Binding a mixed polar and hydrophobic face of an mRNA interferase

The site on this mRNA interferase from Pseudomonadota posed a mixed chemical problem. Its strands and loops presented an indole ring and aliphatic side chains beside hydroxyl groups and positive charges. A partner for such a surface must cover the nonpolar groups while replacing the hydrogen bonds that the polar ones make with water. All structures and binding effects described here were computed, not measured.

The target had this sequence: MKRGEVYWAQLDPTIGAEIQKTRPVVVMSNSSINKARRTVVVVPLSTSAPVIQYINVGLTGGNTARCDHIRAIDKSRLGKKIGILAIKDMDAILDALKKILDK

The starting minibinder, 76 residues long, was: QLSPKEERFLKEAERVAESGLSVGEKKKEIKEIFRELGMEDDAIDAAATIFFINPNAGEISNEERMEQLRELLKQQ

The predicted pose of the binder on its target:
């Protein structure tokens, strides 16, 4: 699995306001990390989440990326591949994550 | 197996996705179709995303993506 690819992911169990159930996620971690680790780093996607600067990034095509819900998940949670995000969408997600994480 | 109603509604969602409607209108219509199938809001949101993701220039065929939706519906 490669950075930018979108998969179904089973996100349960969760607690509180964490995103749960099965939904599409985009792989954010690079291929070297993905190959070396049992986990991958993902960001969930949504059609309903409003665009909010740095928090919910609007993607080409109409999905949003829930950037503040970035998480590491075990590879076994990943289901079938759905597709891939455009490079500009990946750049937008990375820029938002930098803002969330940077002081 | 999906029911005849479920198959008909998936075909309608595909037709809407391929239409000339705006992205906002496509989202609204596709989500209403899934709501009429009895899906919960979180499941509707998740299922609708597939219609707005690039299938990587044909690497993931439309039929494969529709089969993914069928599997999701079986789990509902």

Initially, the binder's third helix set Asp45 against target Arg23 and Ser46 to Ser48, with binder Thr49 and Phe52 alongside. The following loop lay over target Lys81 to Ile84, and the fourth helix met target Trp8. Every mutation was made in the binder, starting from the best sequence so far, called the working design.

By the model's reckoning, the Val23Ser and Glu40Gln design was a weaker binder than the starting one. In the second helix, Ser23 gained a hydrogen bond to the backbone of target Gly61. Loop residue 40, however, traded a salt bridge with target Lys21 for a hydrogen bond to target Gln20, and the lost charge pair may have outweighed the gains.

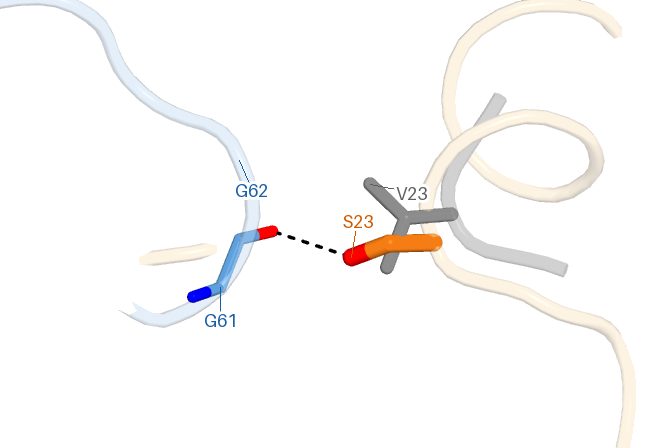
Val23Ser beside target Gly61 and Gly62, with the old side chain gray, the new one orange and target residues blue. Here and below, any dashes link polar atoms that lie close in one sampled model; a bond that most other predictions lack is treated as absent in the text.

Introduced together, Ala46Glu and Glu59Asp severely compromised predicted affinity, leaving no reliable model of the complex. Ala46 in the third helix had rested against target Arg23, and loop residue Glu59 had paired with target Lys81. Glutamate may have been too bulky at position 46 despite its complementary charge.

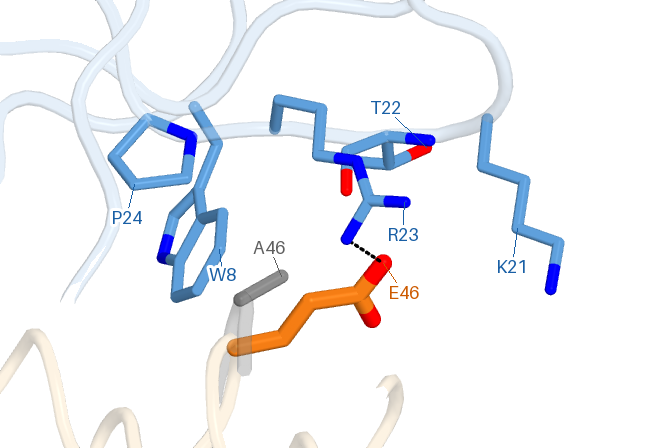
Ala46Glu with target Trp8 and Lys21 to Pro24.

The computed effect of Val23Thr with Asn54Ile was to reduce binding sharply, and the binder's placement became uncertain. Val23 had only grazed the target, while loop residue Asn54 had shared a backbone hydrogen bond with target Ile84. A branched isoleucine might have disfavored that loop conformation.

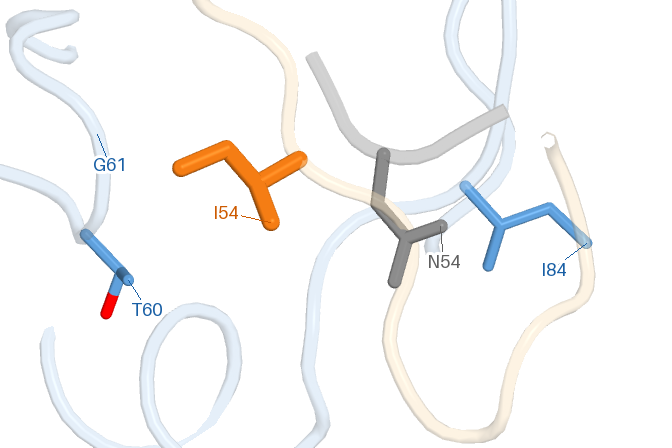
Asn54Ile with target Thr60, Gly61 and Ile84.

The model judged the Asn54Gln and Ile60Glu design a far weaker binder and could not dock it convincingly. Loop residue Ile60 had lain against target Lys81 and Ile82. A carboxylate could suit the lysine, but would probably be costly to bury against the isoleucine.

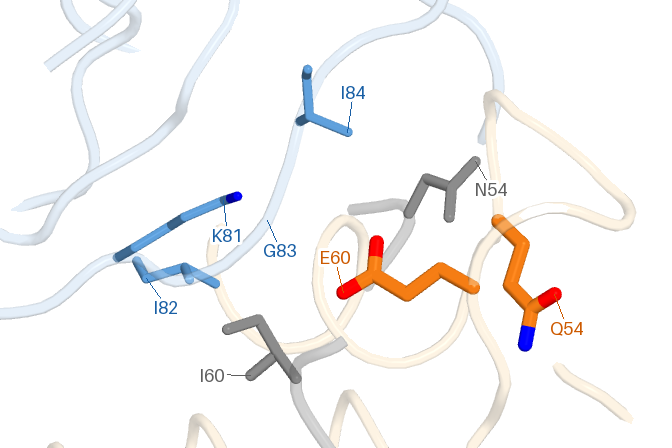
Asn54Gln and Ile60Glu with target Lys81 to Ile84.

Asp45Glu and Thr49Glu gave a much poorer predicted affinity and no dependable structure. Asp45 had formed a salt bridge with target Arg23 and hydrogen bonds with target Ser46, Thr47 and Ser48, while Thr49 had fitted against target Pro24, Ser46 and Thr47. Longer acids a helical turn apart could have both crowded this region and repelled each other.

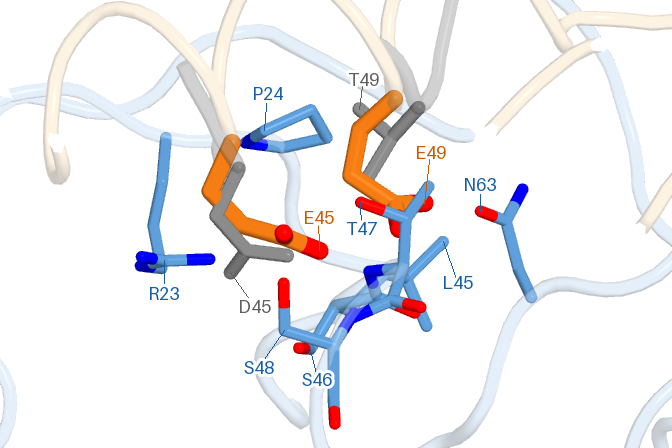
Thr49Glu and Asp45Glu laid onto the earlier design's pose, with target Arg23, Pro24 and Ser46 to Ser48.

What Lys31Arg and Leu72Phe did to modelled binding was improve it. In the second helix, Arg31 kept the lysine's hydrogen bond to the backbone of target Thr47 but shed its other contacts. In the fourth, Phe72 retained the leucine's contact with target Trp8 and also reached target Thr22. The broader aromatic face was a plausible source of the gain, although neither mutation was tested alone. Both entered the working design.

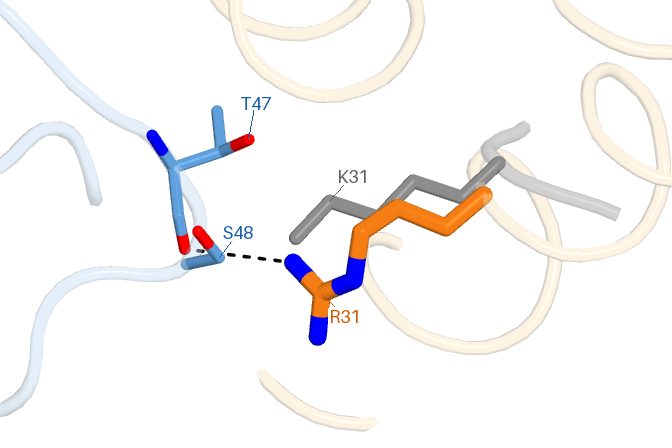
Lys31Arg with target Thr47 and Ser48.

By calculation, the Thr49Gln and Gln68Tyr design bound far more weakly than this new working design, with no clear orientation. Gln68 in the fourth helix had hydrogen-bonded to target Trp8 and the backbone of target Lys81, an arrangement that tyrosine was unlikely to copy. Glutamine may also have overfilled the space where Thr49 met target Pro24 and Ser46.

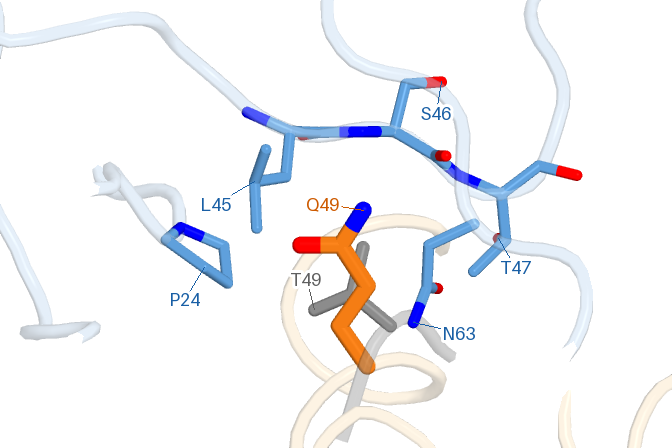
Thr49Gln with target Pro24, Leu45 to Thr47 and Asn63.

With Ala47Ile and Phe52Trp in the third helix, expected affinity fell steeply and the complex became ill defined. Ala47 had just brushed target Trp8, whereas Phe52 had covered target Thr47, Gly61 and Gly62. Either enlargement could have held the helix off the surface.

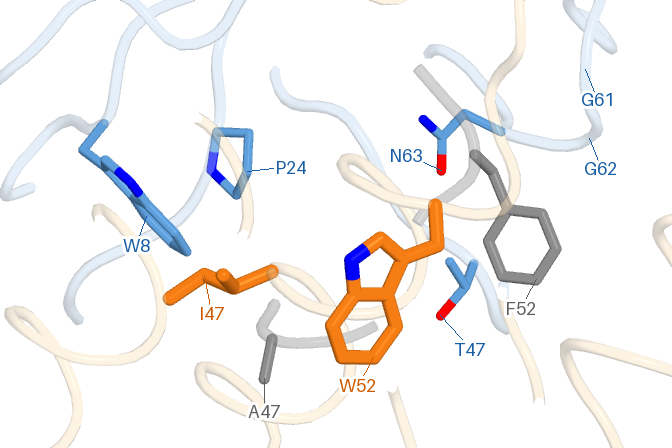
Phe52Trp and Ala47Ile laid onto the earlier design's pose, with target Trp8, Thr47 and Gly61 to Asn63.

The predicted effect of Ala48His and Ala57Tyr was a large loss of binding, without a trustworthy bound structure. Ala48 in the third helix had sat against target Thr47, while loop residue Ala57 had no persistent partner. There may have been too little room for a ring at one or both positions.

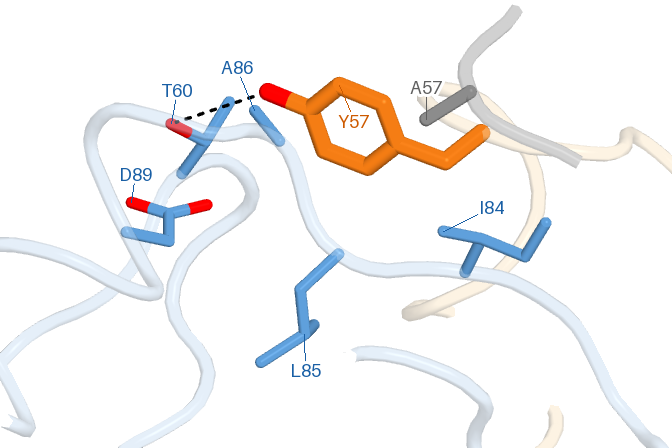
Ala57Tyr with target Thr60, Ile84 to Ala86 and Asp89.

In the model, the Ala47Asp and Ile53Met design was a much weaker binder and could not be placed securely. It put a charge where alanine had skimmed target Trp8, and a flexible chain where loop residue Ile53 had met target Ile82. Desolvating the acid or loosening the packing could have accounted for the loss.

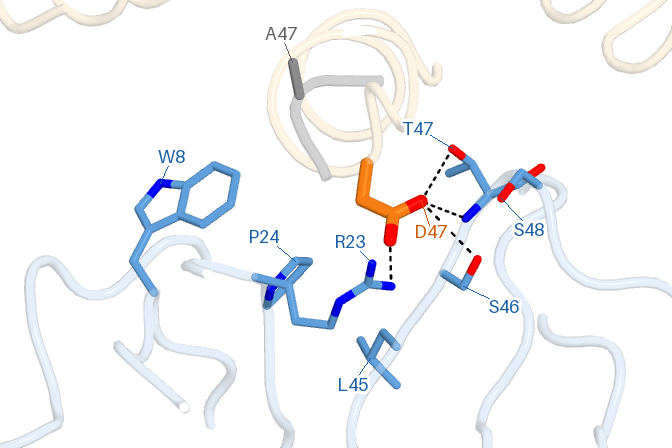
Ala47Asp with target Trp8, Arg23, Pro24 and Leu45 to Ser48.

Introducing Ile44Val and Ile60Val improved predicted affinity. Position 44 in the third helix made no lasting target contact before or after. Ile60 had by then touched only target Ile82, whereas Val60 also met target Lys81. The smaller residue may have let the loop settle better, but binder Lys27 and Asp45 lost some hydrogen bonding, so the contacts explained the gain only partly. Both valines were carried forward.

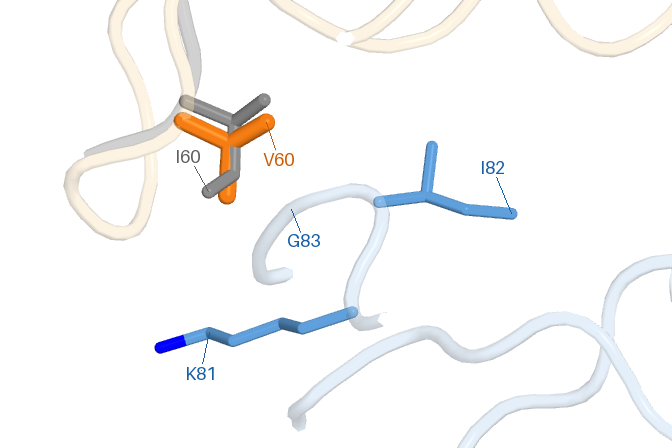
Ile60Val with target Lys81, Ile82 and Gly83.

What Asp45Tyr and Gln68Phe did to computed binding was reduce it drastically, and no credible complex emerged. Tyrosine lacked the charge that had paired with target Arg23, and phenylalanine lacked the amide that had bridged target Trp8 and Lys81. Aromatic surface was apparently no substitute for this polar chemistry.

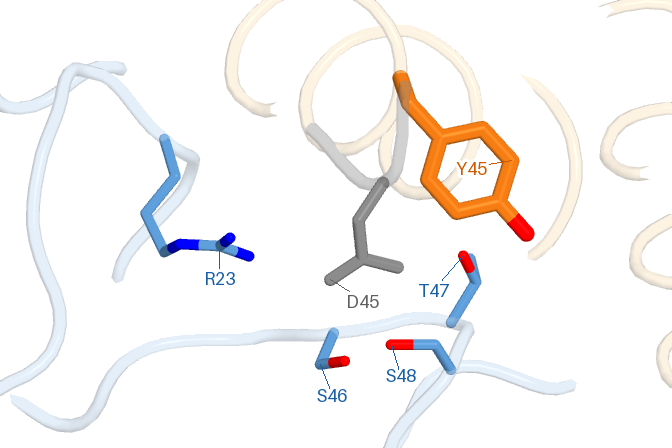
Asp45Tyr laid onto the earlier design's pose, with target Arg23 and Ser46 to Ser48.

The model rated the Val23Leu and Phe72Glu design a far weaker binder and docked it differently. Leu23 found no stable partner. Glu72 gave up the ring's contacts with target Trp8 and Thr22 and merely grazed target Arg3, Gly4 and Met90, suggesting that nonpolar cover for the indole had helped orient the binder.

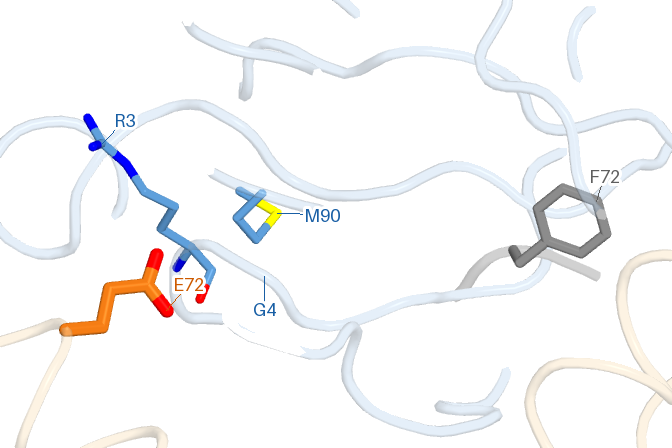
Phe72Glu with the old binder laid onto the new pose, near target Arg3, Gly4 and Met90.

Ile50Val and Ile53Leu gave a greatly diminished predicted affinity. Val50 in the third helix still touched target Trp8 and Ile82, and Leu53 kept target Ile82 while adding target Val6, so local contacts did not explain the drop. Elsewhere, binder Thr49, Phe52 and Gln68 lost packing against target Thr47, Gly61 and Trp8 respectively as other contacts formed, perhaps reflecting a subtle shift in seating.

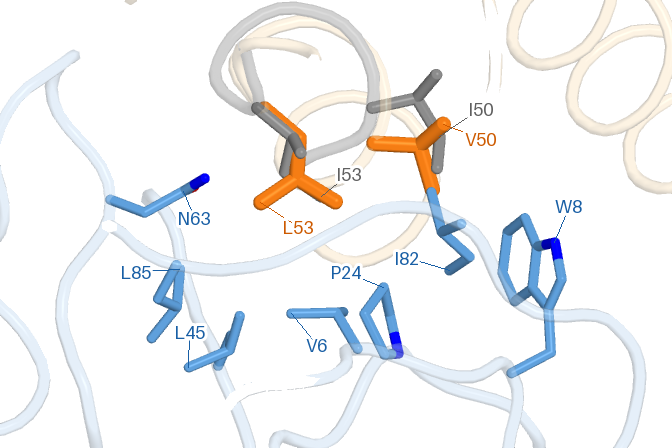
Ile53Leu and Ile50Val with target Val6, Trp8, Pro24 and Ile82.

The modelled effect of Gln68Glu with Phe72Met was to weaken binding greatly and leave its geometry unresolved. Unlike glutamine, a charged glutamate could not donate a hydrogen bond to the backbone of target Lys81, and methionine offered no flat face to target Trp8. Either deficit might have unseated the fourth helix.

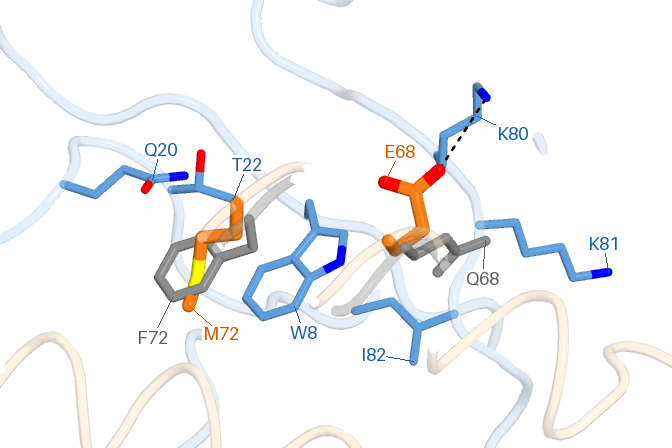
Gln68Glu and Phe72Met with target Trp8, Thr22 and Lys80 to Ile82.

By the model's estimate, the Lys11Arg and Asn54Asp design was a stronger binder than the working design. Neither position held a steady target contact before or after: residue 11 lay in the first helix, and Asn54 had already lost its bond to target Ile84. The contacts therefore offered no explanation. Both mutations were retained.

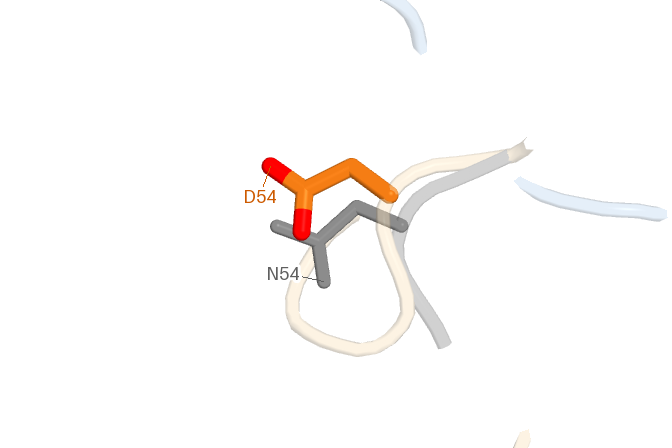
Asn54Asp, with no target residue close enough to be drawn.

With Glu6Gln and Glu59Gly, predicted affinity was essentially conserved. Position 6 in the first helix did not engage the target, and Glu59 by then only brushed target Lys81, so glycine probably removed little of value. The working design stayed unchanged.

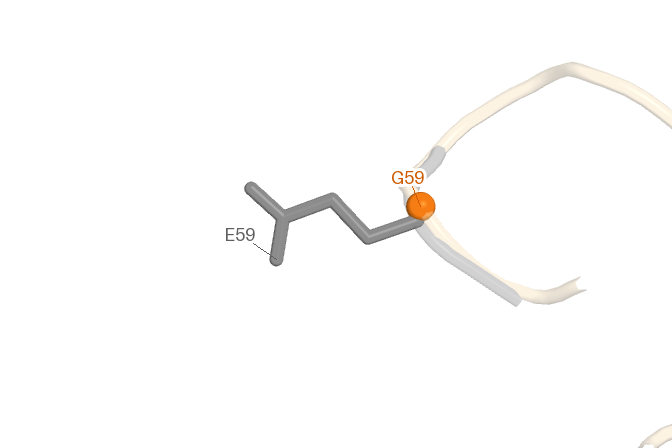
Glu59Gly, with no target residue near enough to be shown.

What Asp42Leu and Asp45Gly did to predicted binding was reduce it severely, leaving the binder without a definite position. In the third helix, Asp42 had hydrogen-bonded to target Gln20, and Asp45 had linked target Arg23 with Ser46 to Ser48. Neither replacement had a side chain capable of those bonds, a likely cause of the loss.

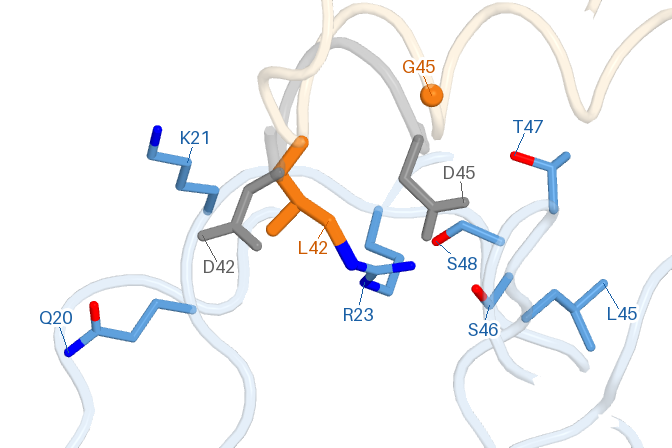
Asp45Gly and Asp42Leu with target Gln20, Arg23 and Ser46 to Ser48.

The best design overall carried Lys11Arg, Lys31Arg, Ile44Val, Asn54Asp, Ile60Val and Leu72Phe, and was predicted to bind far better than the start, with a confidently modelled interface. Its sequence was: QLSPKEERFLREAERVAESGLSVGEKKKEIREIFRELGMEDDAVDAAATIFFIDPNAGEVSNEERMEQLREFLKQQ

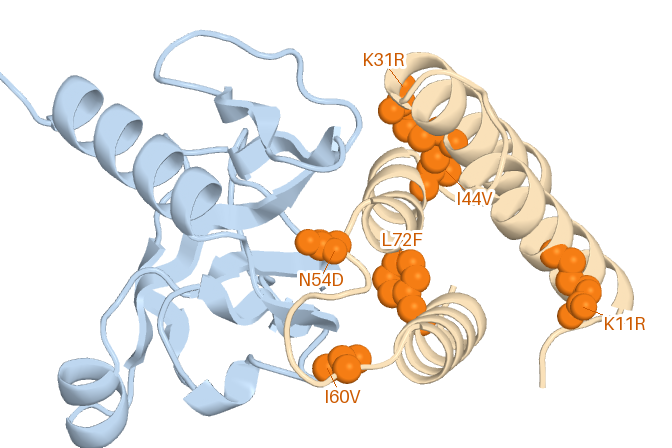
The whole final complex, with the target pale blue, the binder pale orange and side chains that differ from the start as orange spheres.

The predictions favored a binder with a short acid at position 45, facing target Arg23 and Ser46 to Ser48, and compact neighbors in Ala46, Ala48 and Thr49. Binder Lys27, Arg31 and Phe52 gathered around target Thr47, and the backbone at binder positions 49 and 52 bonded to target Asn63. The binder's acidic Glu40 and Asp42 engaged target Lys21 and Gln20.

On the nonpolar side, they favored branched aliphatic residues, binder Ile50, Ile53 and Val60, over target Ile82, whose backbone also bonded to binder Arg65. Target Trp8 was best served by an amide at binder position 68 and an aromatic ring at 72. Because mutations came in pairs, each preference remained an inference. Taken together, the predictions argued against enlarging the third helix's contact residues, replacing Asp45 or Gln68, putting acids on the hydrophobic contacts, or reshaping Ile50 and Ile53 together, even conservatively.